Scientist: The target is a prolyl 3,4-dihydroxylase TPA1/OFD1 N-terminal domain-containing protein from Triatominae: MSKSNGAVFNESYRDLKLIDEVKKKYKSLIPCKFENYELITTPFRLLKLSEVIKDNAFLKILQKDLLNLDYVRKDNDLYNLQQSADLNSCTVDSITQFVHLLRSKIEPLLANIIGVTFNGTLSITASLYKSGEYLLCHDDRCDDRCVAFVYYVTESIAEAGGHFRMFDHD

The starting binder is a nanobody, numbered sequentially along its chain: QVQLVESGGGLVQAGGSLRLSCAASGSVFSLNIMGWYRQAPGKERELVAAILIRAPFTYYADSVKGRFTISRDNAKNTVYLQMNSLKPEDTAVYYCAALGFDLRSYYWGQGTQVTVSS

Co-folded model of the target and the binder:
């Protein structure tokens, strides 16, 4: 972990004209792929954000810290899915930095694109499945819409990076 | 490729219950999201419930919240829709849908009829 500046948001997501174009496509349910954005509308509406964090050294630290969390088997979904406690109270540095990035940059970006104001009840958990681990964000409610934010981590620990995906359905 | 096969539909009295199954076969590790749509005669197809395959998130349409439960059995690659307190307006053909992890491969089942008599 020789060179990490923490959870630094990819500057490409500050392009206001691109954000406006994605917003128009999202509202019109028209699929698109612009730079790091991909909107899928069939059969489910998903917005994929690629390379939200470009610092691979940070991503490796985050992945290692996620693997070291305490997990509990989820009895209510009949799968051997393991889930952490709510990460909002986590004190692990890399995780705290990621949660801050999610709240200060990613959530406002998504709220702008989908045209809503989130009520701020974000719950964040990590999930571990037999083929890899995931950082799972709780859906946030606004105007009777259901939104889930999921950050996918690959099965390989040596491979840094992942994709942020938002599931939304009116 | 993935094939989706629904089962469990039928005729039931109002207030009754049914459990639908959607069995996935083929390249099932490629699946990201599965869910249930329904289409009543003369109406457009509507999303009823969805489940993320590798995360414990579920979605329900407002019309079914508290009555329907979606679940998954990973060992069988099967998604279930438990439908309780059924109403005549739940009468429809129910379709299983799936979206691959690549966000480009998607699949539909052939549908199963659910009829709720009063």
């Amino acid at each position: 972990m020789s060179k990490s500046n923490g959870a630094v948001f990819n500057e490409s997501y500050r392009d206001l004209k691109l954000i406006d174009e994605v917003k128009k496509k999202y509202k019109s349910l028209i699929p698109c792929k612009f730079e790091n954005y991909e909107l899928i509308t069939t059969p489910f509406r998903l917005l994929k954000l690629s390379e939200v964090i470009k610092d691979n050294a940070f991503l490796k630290i985050l992945q290692k810290d996620l693997l070291n969390l305490d997990y509990v088997r989820k009895d209510n979904d009949l799968y051997n899915l393991q889930q952490s406690a709510d990460l909002n109270s986590c004190t692990v540095d890399s995780i705290t930095q990621f949660v801050h990035l999610l709240r200060s940059k990613i959530e406002p970006l998504l709220a702008n694109i989908i045209g809503v104001t989130f009520n701020g009840t974000l719950s964040i958990t990590a999930s571990l499945y037999k083929s890899g681990e995931y950082l799972l964000c709780h859906d946030d409610r606004c105007d009777d819409r259901c939104v889930a934010f999921v950050y996918y981590v690959t099965e390989s620990i040596a491979e840094a990076g992942g994709h942020f995906r938002m599931f939304d359905h009116d | 490729q993935v094939q989706l096969v629904e089962s469990g539909g039928g005729l039931v009295q109002a207030g009754g219950s049914l459990r639908l199954s959607c069995a996935a076969s083929g390249s099932v590790f490629s699946l990201n999201i599965m869910g249930w749509y329904r289409q009543a005669p003369g109406k457009e197809r509507e999303l009823v419930a969805a489940i993320l395959i590798r995360a414990p998130f579920t979605y329900y349409a407002d019309s079914v919240k508290g009555r329907f439960t979606i679940s998954r059995d990973n060992a069988k690659n099967t998604v279930y829709l438990q439908m309780n307190s059924l109403k005549p307006e739940d009468t429809a053909v129910y379709y299983c849908a799936a979206l691959g992890f690549d966000l480009r491969s998607y699949y539909w089942g052939q549908g199963t009829q659910v009829t709720v008599s009063s």

Where does it sit?

Colleague: Across a stretch of strands and loops. Its CDR3 and framework surround the target's Pro43 and Phe44, CDR3 also reaches target Ile40 and Arg165, and CDR2 lies against target Tyr129, Cys137 and Phe167. The structures are computed, and every verdict on binding is a prediction from those models, not a measurement.

Scientist: What does Asn32Tyr/Ile53Val/Ala55Pro do?

Colleague: It is predicted to destabilize the complex, so the starting design stays. In CDR1, Tyr32 trades asparagine's hydrogen bond to target Tyr152 for packing on target Val150 and Phe164. In CDR2, Val53 finds target Leu78 and Tyr79, while Pro55 has no lasting partner. The pose shifts and other CDR2 contacts slip, which may outweigh the gains.

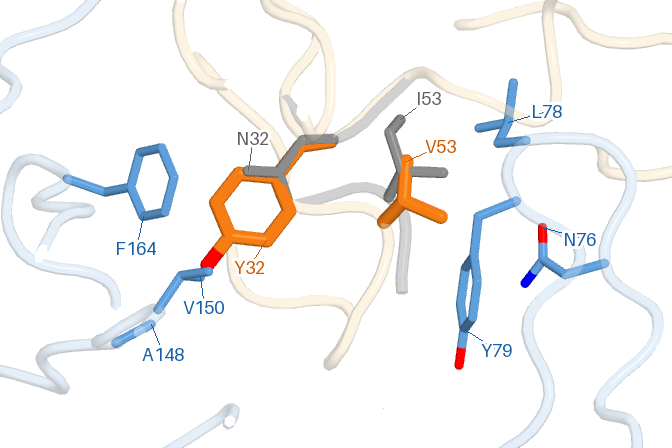
Asn32Tyr and Ile53Val near target Leu78, Tyr79, Val150 and Phe164, with the old binder overlaid on the new pose, old side chains gray, new ones orange and target residues blue. In every panel, a dashed line is a polar contact in that particular model; only those that persist from model to model count as bonds in the text.

Scientist: And Arg54His/Phe57Ile/Tyr106Trp?

Colleague: Strong destabilization is predicted, and we keep the start. Binder Arg54 rests on target Tyr129, Phe57 on target Cys137, His138 and Ala148, and Tyr106 on target Thr42 and Pro43. The mutant cannot be placed reliably, so its contacts offer no explanation.

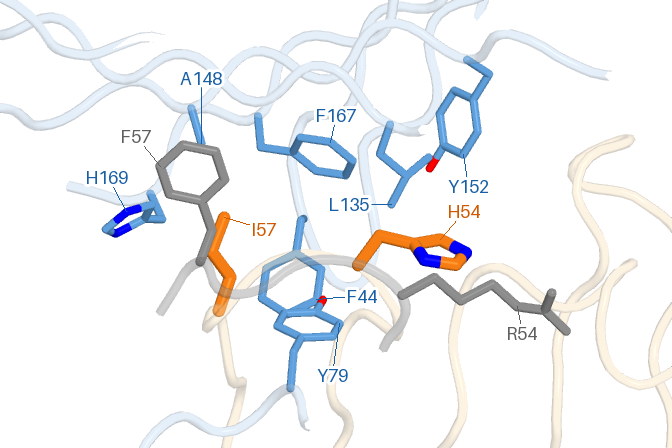
Arg54His and Phe57Ile with target residues including Leu135, Ala148 and Phe167.

Scientist: How about Pro56Thr/Ala97Trp/Leu99Tyr?

Colleague: This too is predicted to destabilize the complex greatly and is dropped. Binder Pro56 only grazes the target, but Ala97 and Leu99 in CDR3 both lie against target Pro43. Large rings might crowd that loop, though without a trustworthy pose this is a guess.

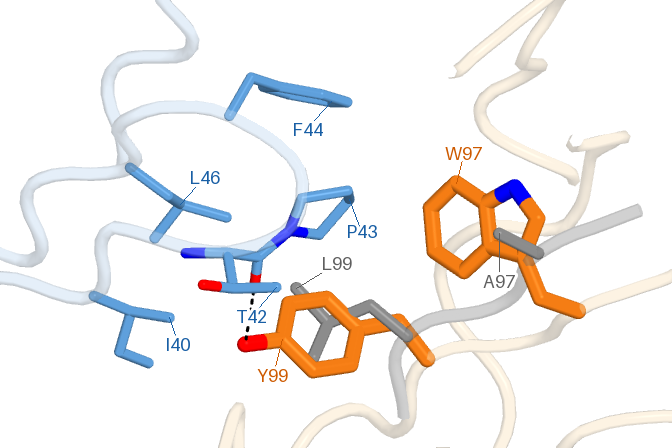
Leu99Tyr and Ala97Trp beside target Thr42, Pro43, Phe44 and Leu46.

Scientist: What comes of Asn32Phe/Pro56Asp/Phe101Gln?

Colleague: It is predicted to stabilize the complex and becomes the best design so far. Binder Phe32 gives up the hydrogen bond to target Tyr152 and packs on target Leu46 and Arg165. Gln101 in CDR3 replaces ring packing with hydrogen bonds to Tyr152 and Arg165, keeping its backbone bond to the latter. Asp56 adds a salt bridge to target Lys74. Each could help, since glutamine takes over a polar partner while phenylalanine covers nonpolar surface.

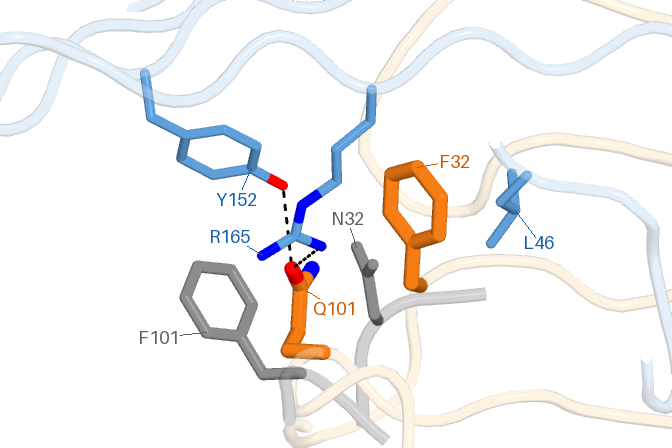
Phe101Gln and Asn32Phe with target Leu46, Tyr152 and Arg165.

Scientist: From there, Gly35Met/Arg54Ala/Ala55Val?

Colleague: The complex is predicted to be heavily destabilized, so none is kept. Binder Ala54 loses arginine's packing on target Tyr79 and Tyr129, while Val55 still touches target Cys137. Met35 puts a side chain against target Pro43 where glycine has none. The pose moves and framework Tyr37 loses its hydrogen bond to Pro43's backbone, possibly through crowding.

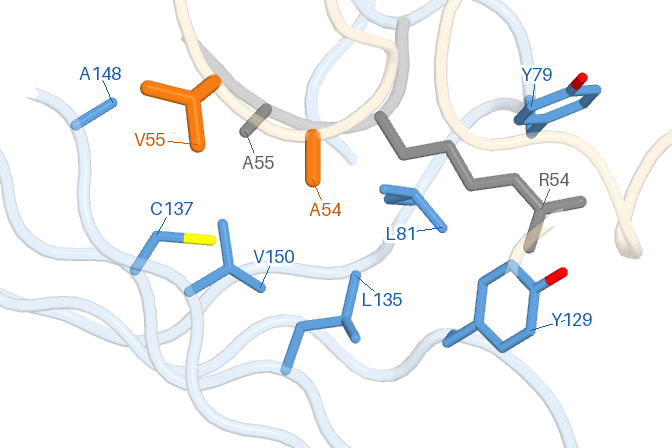
Arg54Ala and Ala55Val near target Tyr79, Tyr129 and Cys137.

Scientist: What about Val28Ser/Ala50Asn?

Colleague: It is set aside, with a large predicted destabilization. Binder position 28 goes from brushing target Tyr79 to having no steady partner. Ala50 fits against target Phe167, whereas Asn50 hydrogen-bonds to target His169 in a different pose. A larger, polar group may not suit the original spot.

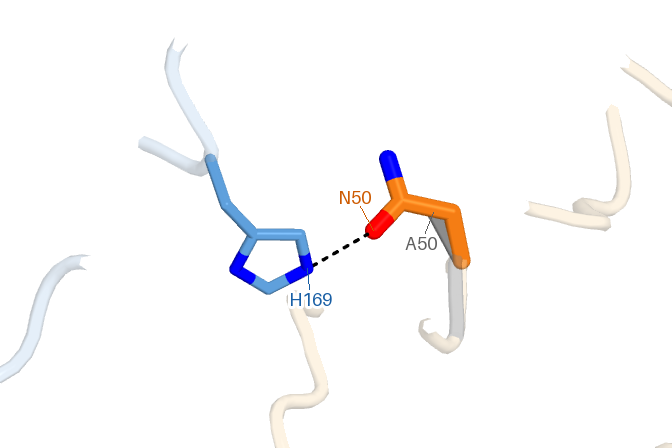
Ala50Asn and target His169, with the old binder overlaid on the new pose.

Scientist: And Phe32Asn/Ile53Val/Gln101Arg?

Colleague: These changes are predicted to destabilize the complex and are left behind. Binder Asn32 regains its bond to target Tyr152 but forfeits packing on target Leu46 and Arg165. Arg101 swaps glutamine's side-chain hydrogen bonds for a salt bridge with target Glu133, and Val53 keeps touching target Tyr79. The new polar contacts apparently don't repay the losses.

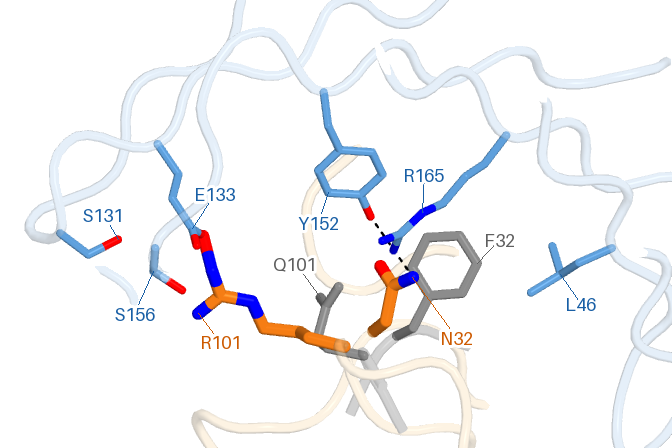
Gln101Arg and Phe32Asn among target Leu46, Glu133, Tyr152 and Arg165.

Scientist: How does Leu52Met/Phe57Trp/Leu99Trp fare?

Colleague: It is predicted to destabilize the complex severely, so the best design so far stands. Binder Met52 packs more fully on target Ala148 and Val150. But Trp57 leaves target Asp139, Cys146 and Val147 for Phe44 and a bond to Phe167's backbone, and Trp99 retains only target Pro43, losing Phe44 and Leu46. The shifted pose suggests too much bulk.

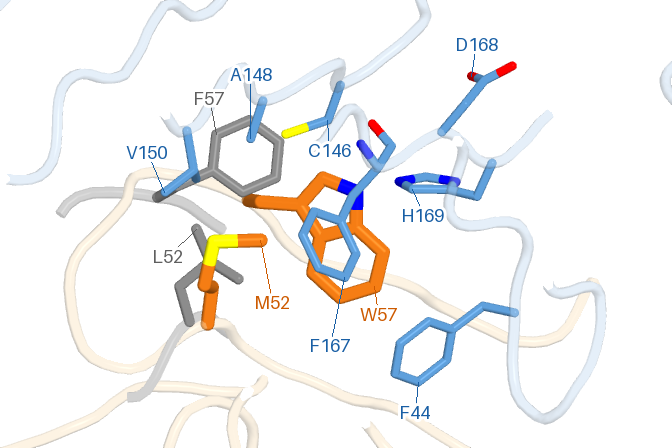
Phe57Trp and Leu52Met near target Phe44, Ala148, Val150 and Phe167.

Scientist: What happens with Phe29Trp/Arg54Gly/Leu99Asn?

Colleague: Predicted stability is about unchanged, and the mutant isn't adopted. Binder Trp29 loses phenylalanine's hold on target Leu78 and Tyr79, and Gly54 only skims target Tyr129. Asn99, however, stays against target Pro43 and Leu46 while hydrogen-bonding to the backbone of Thr42 and Phe44. Satisfying that loop's backbone may offset the lost packing.

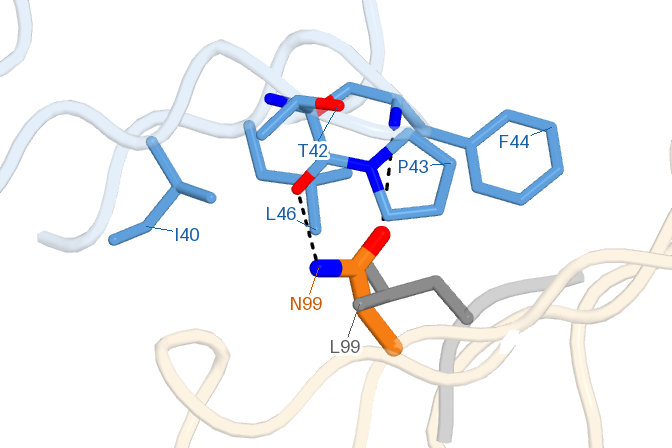
Leu99Asn beside target Thr42, Pro43, Phe44 and Leu46.

Scientist: And Arg54Phe/Ala55Ser/Leu99Gln?

Colleague: Here stabilization is predicted, making it the best design so far. Binder Phe54 keeps target Tyr79 and Tyr129, adds Leu81 and Leu135, and moves its backbone bond from Tyr129 to Ser127. A ring plausibly suits that hydrophobic patch. Ser55 still touches target Cys137. Gln99 preserves leucine's packing and adds a bond to target Phe44's backbone. The credit can't be divided among them.

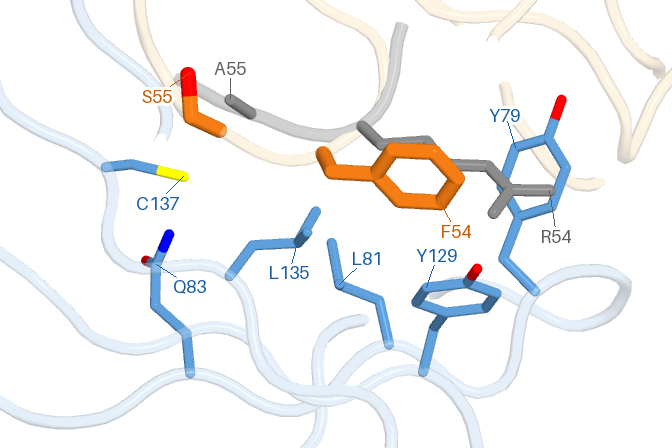
Arg54Phe and Ala55Ser with target Tyr79, Leu81, Tyr129, Leu135 and Cys137.

Scientist: What does Tyr59Met/Leu103Lys/Tyr106Phe bring?

Colleague: A steep predicted destabilization, so it goes no further. Binder Met59 keeps target His169 but leaves Phe167, as does binder Phe57. Lys103 gains a salt bridge to target Glu38 but stops packing on target Lys48 and Arg165, whose long stems can shelter a leucine and whose charges may repel a lysine. Phe106 still rests on target Pro43.

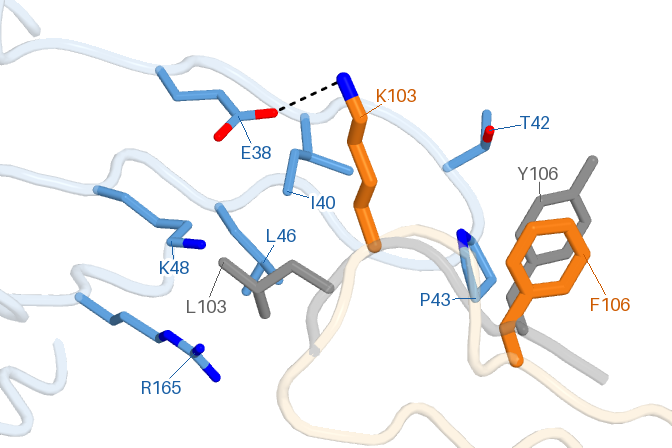
Leu103Lys and Tyr106Phe near target Glu38, Ile40, Pro43, Lys48 and Arg165.

Scientist: How about Val28Ile/Met34Val?

Colleague: The pair is predicted to stabilize the complex and is carried forward. The contacts don't really explain why. In CDR1, Ile28 loses valine's faint touch on target Tyr79, and Val34, like methionine, hardly reaches target Phe44. Binder Gln101 recovers a side-chain bond to target Arg165, but packing elsewhere is lost, so the effect may be indirect.

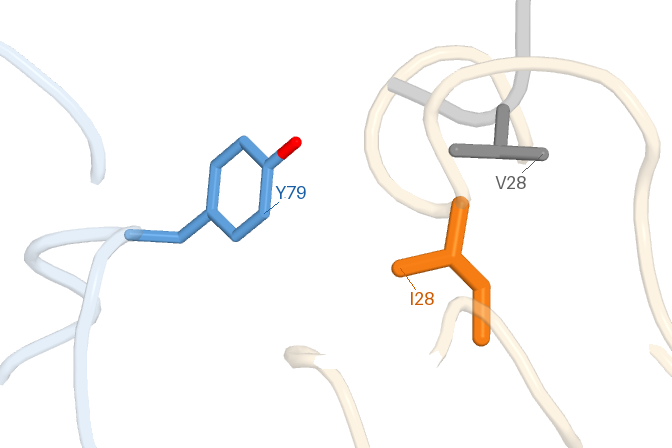
Val28Ile with target Tyr79.

Scientist: And Ser55Leu/Asp56Pro/Gln101Leu?

Colleague: It is predicted to destabilize the complex sharply and is discarded. Binder Leu55 adds target Ala148 to its Cys137 contact, and Leu101 finds target Tyr129 and Leu135. But proline cannot make the salt bridge to target Lys74, nor leucine the side-chain bonds to target Tyr152 and Arg165. Extra hydrophobic contact seems a poor substitute here.

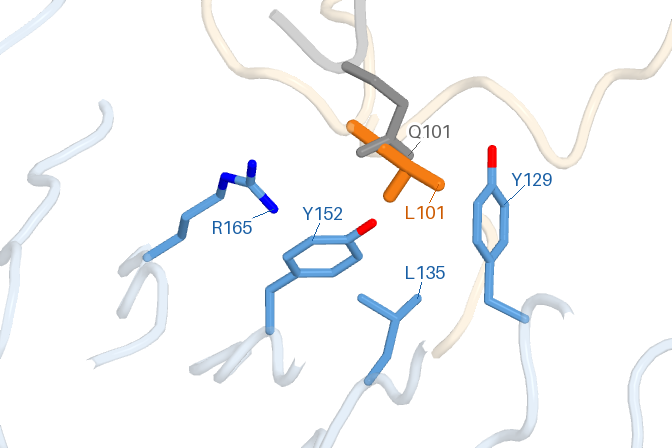
Gln101Leu among target Tyr129, Leu135, Tyr152 and Arg165.

Scientist: What about Phe29Tyr/Tyr59Phe?

Colleague: The complex is predicted to be about as stable, so neither change is taken. Binder Tyr29 keeps target Tyr129, trades Tyr79 for Asp77 and Leu81, and hydrogen-bonds to Asp75. Phe59 loses its bond to target His169 but still packs there and on Phe167. Either the gain and loss cancel or neither hydroxyl matters much.

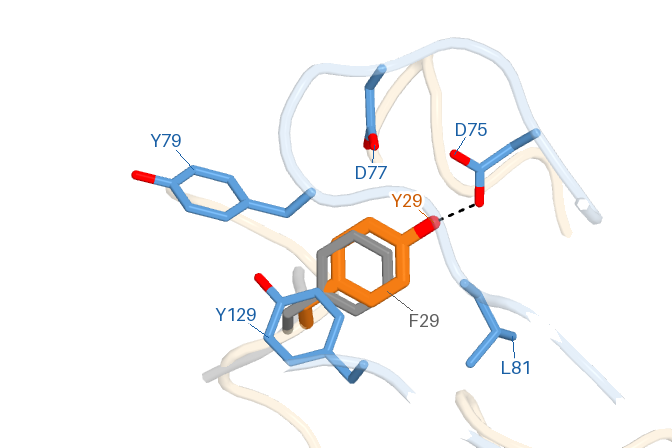
Phe29Tyr near target Asp75, Asp77, Tyr79, Leu81 and Tyr129.

Scientist: And Tyr59Phe/Ala98Pro/Leu103Phe?

Colleague: Major destabilization is predicted, and the best design so far remains. The nanobody sits differently, with Phe59 moving from target Phe167 and His169 to Pro43 and Phe44. Pro98 loses alanine's light touch on that loop, and Phe103 leaves target Ile40, Lys48 and Arg165. Since Phe59 is tolerated in the previous mutant, suspicion falls on CDR3, where proline could distort the backbone.

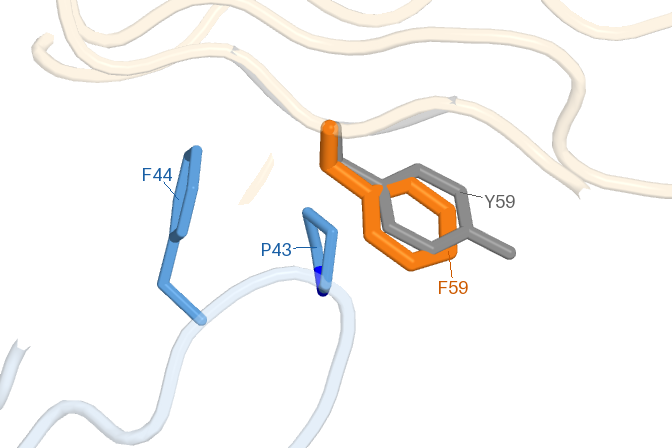
Tyr59Phe with target Pro43 and Phe44, the old binder overlaid on the new pose.

Scientist: What comes of Phe29Ile/Leu52Asp?

Colleague: It is predicted to destabilize the complex greatly and isn't retained. Binder Ile29 gives up the ring's packing on target Tyr79 and Tyr129. Yet Trp29 also loses contact in a mutant that holds level, so Asp52 may matter more. Like leucine it only brushes target Ala148 and Val150, but it brings an unpaired charge to that nonpolar surface.

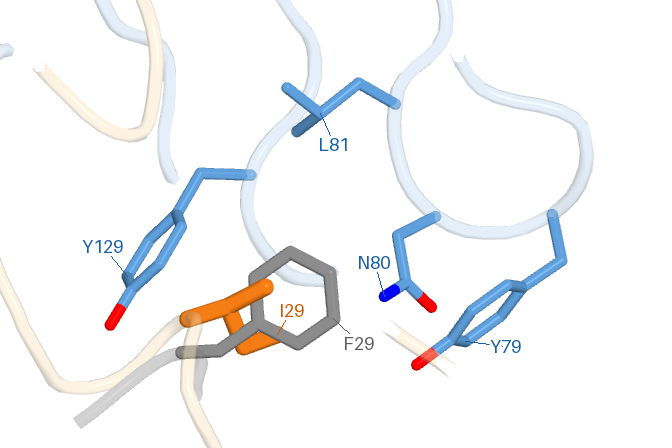
Phe29Ile beside target Tyr79, Asn80, Leu81 and Tyr129.

Scientist: And Phe32Met/Ile33Val/Leu103Phe?

Colleague: This mutant is predicted to destabilize the complex and is also dropped. Binder Met32 holds target Leu46 and Arg165 but loses Val150 and Tyr152. Val33 keeps target Phe44 and Phe167 with a smaller side chain. Phe103 keeps leucine's partners and adds target Glu38 and Leu46, so thinner CDR1 packing may be the cost.

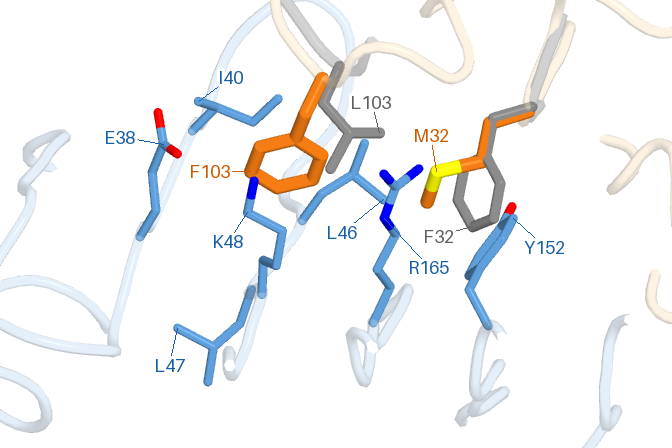
Leu103Phe and Phe32Met with target Ile40, Leu46, Lys48, Tyr152 and Arg165.

Scientist: Which design is best overall?

Colleague: The one carrying Val28Ile/Asn32Phe/Met34Val/Arg54Phe/Ala55Ser/Pro56Asp/Leu99Gln/Phe101Gln. It is predicted to form a far more stable complex than the start, with a confidently modelled interface: QVQLVESGGGLVQAGGSLRLSCAASGSIFSLFIVGWYRQAPGKERELVAAILIFSDFTYYADSVKGRFTISRDNAKNTVYLQMNSLKPEDTAVYYCAAQGQDLRSYYWGQGTQVTVSS

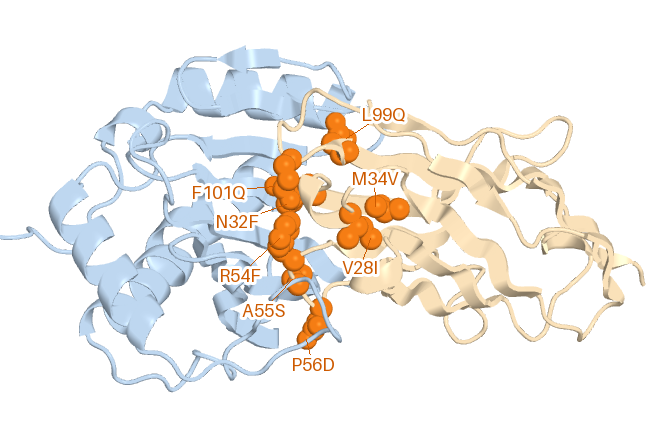
The whole final complex, with the target pale blue, the binder pale orange and side chains that differ from the start as orange spheres.

Scientist: So what does this target want from a binder?

Colleague: The predictions favor fitted hydrophobic packing with well-placed polar partners, though these changes come in groups, so single preferences are inferences. They favor phenylalanine at binder position 32 against target Leu46, Val150 and Tyr152, at 54 against Tyr129 and Leu135, and at 57 against Cys146, Ala148 and Phe167. An aromatic ring suits binder 59 beside target His169, and leucine suits 103 between target Ile40, Lys48 and Arg165.

Among polar groups, they favor aspartate at binder 56 for target Lys74 and glutamine at 101 for Tyr152 and Arg165. Glutamine also suits binder 99 along the target's Pro43 loop, which binder Tyr37, Ala97, Tyr106 and Trp108 enclose. They argue against extra bulk at binder 35, 50, 97 and 99, proline at 98, and charge at 52 or 103. New contacts tend not to pay when they displace the pose or cost the existing ones.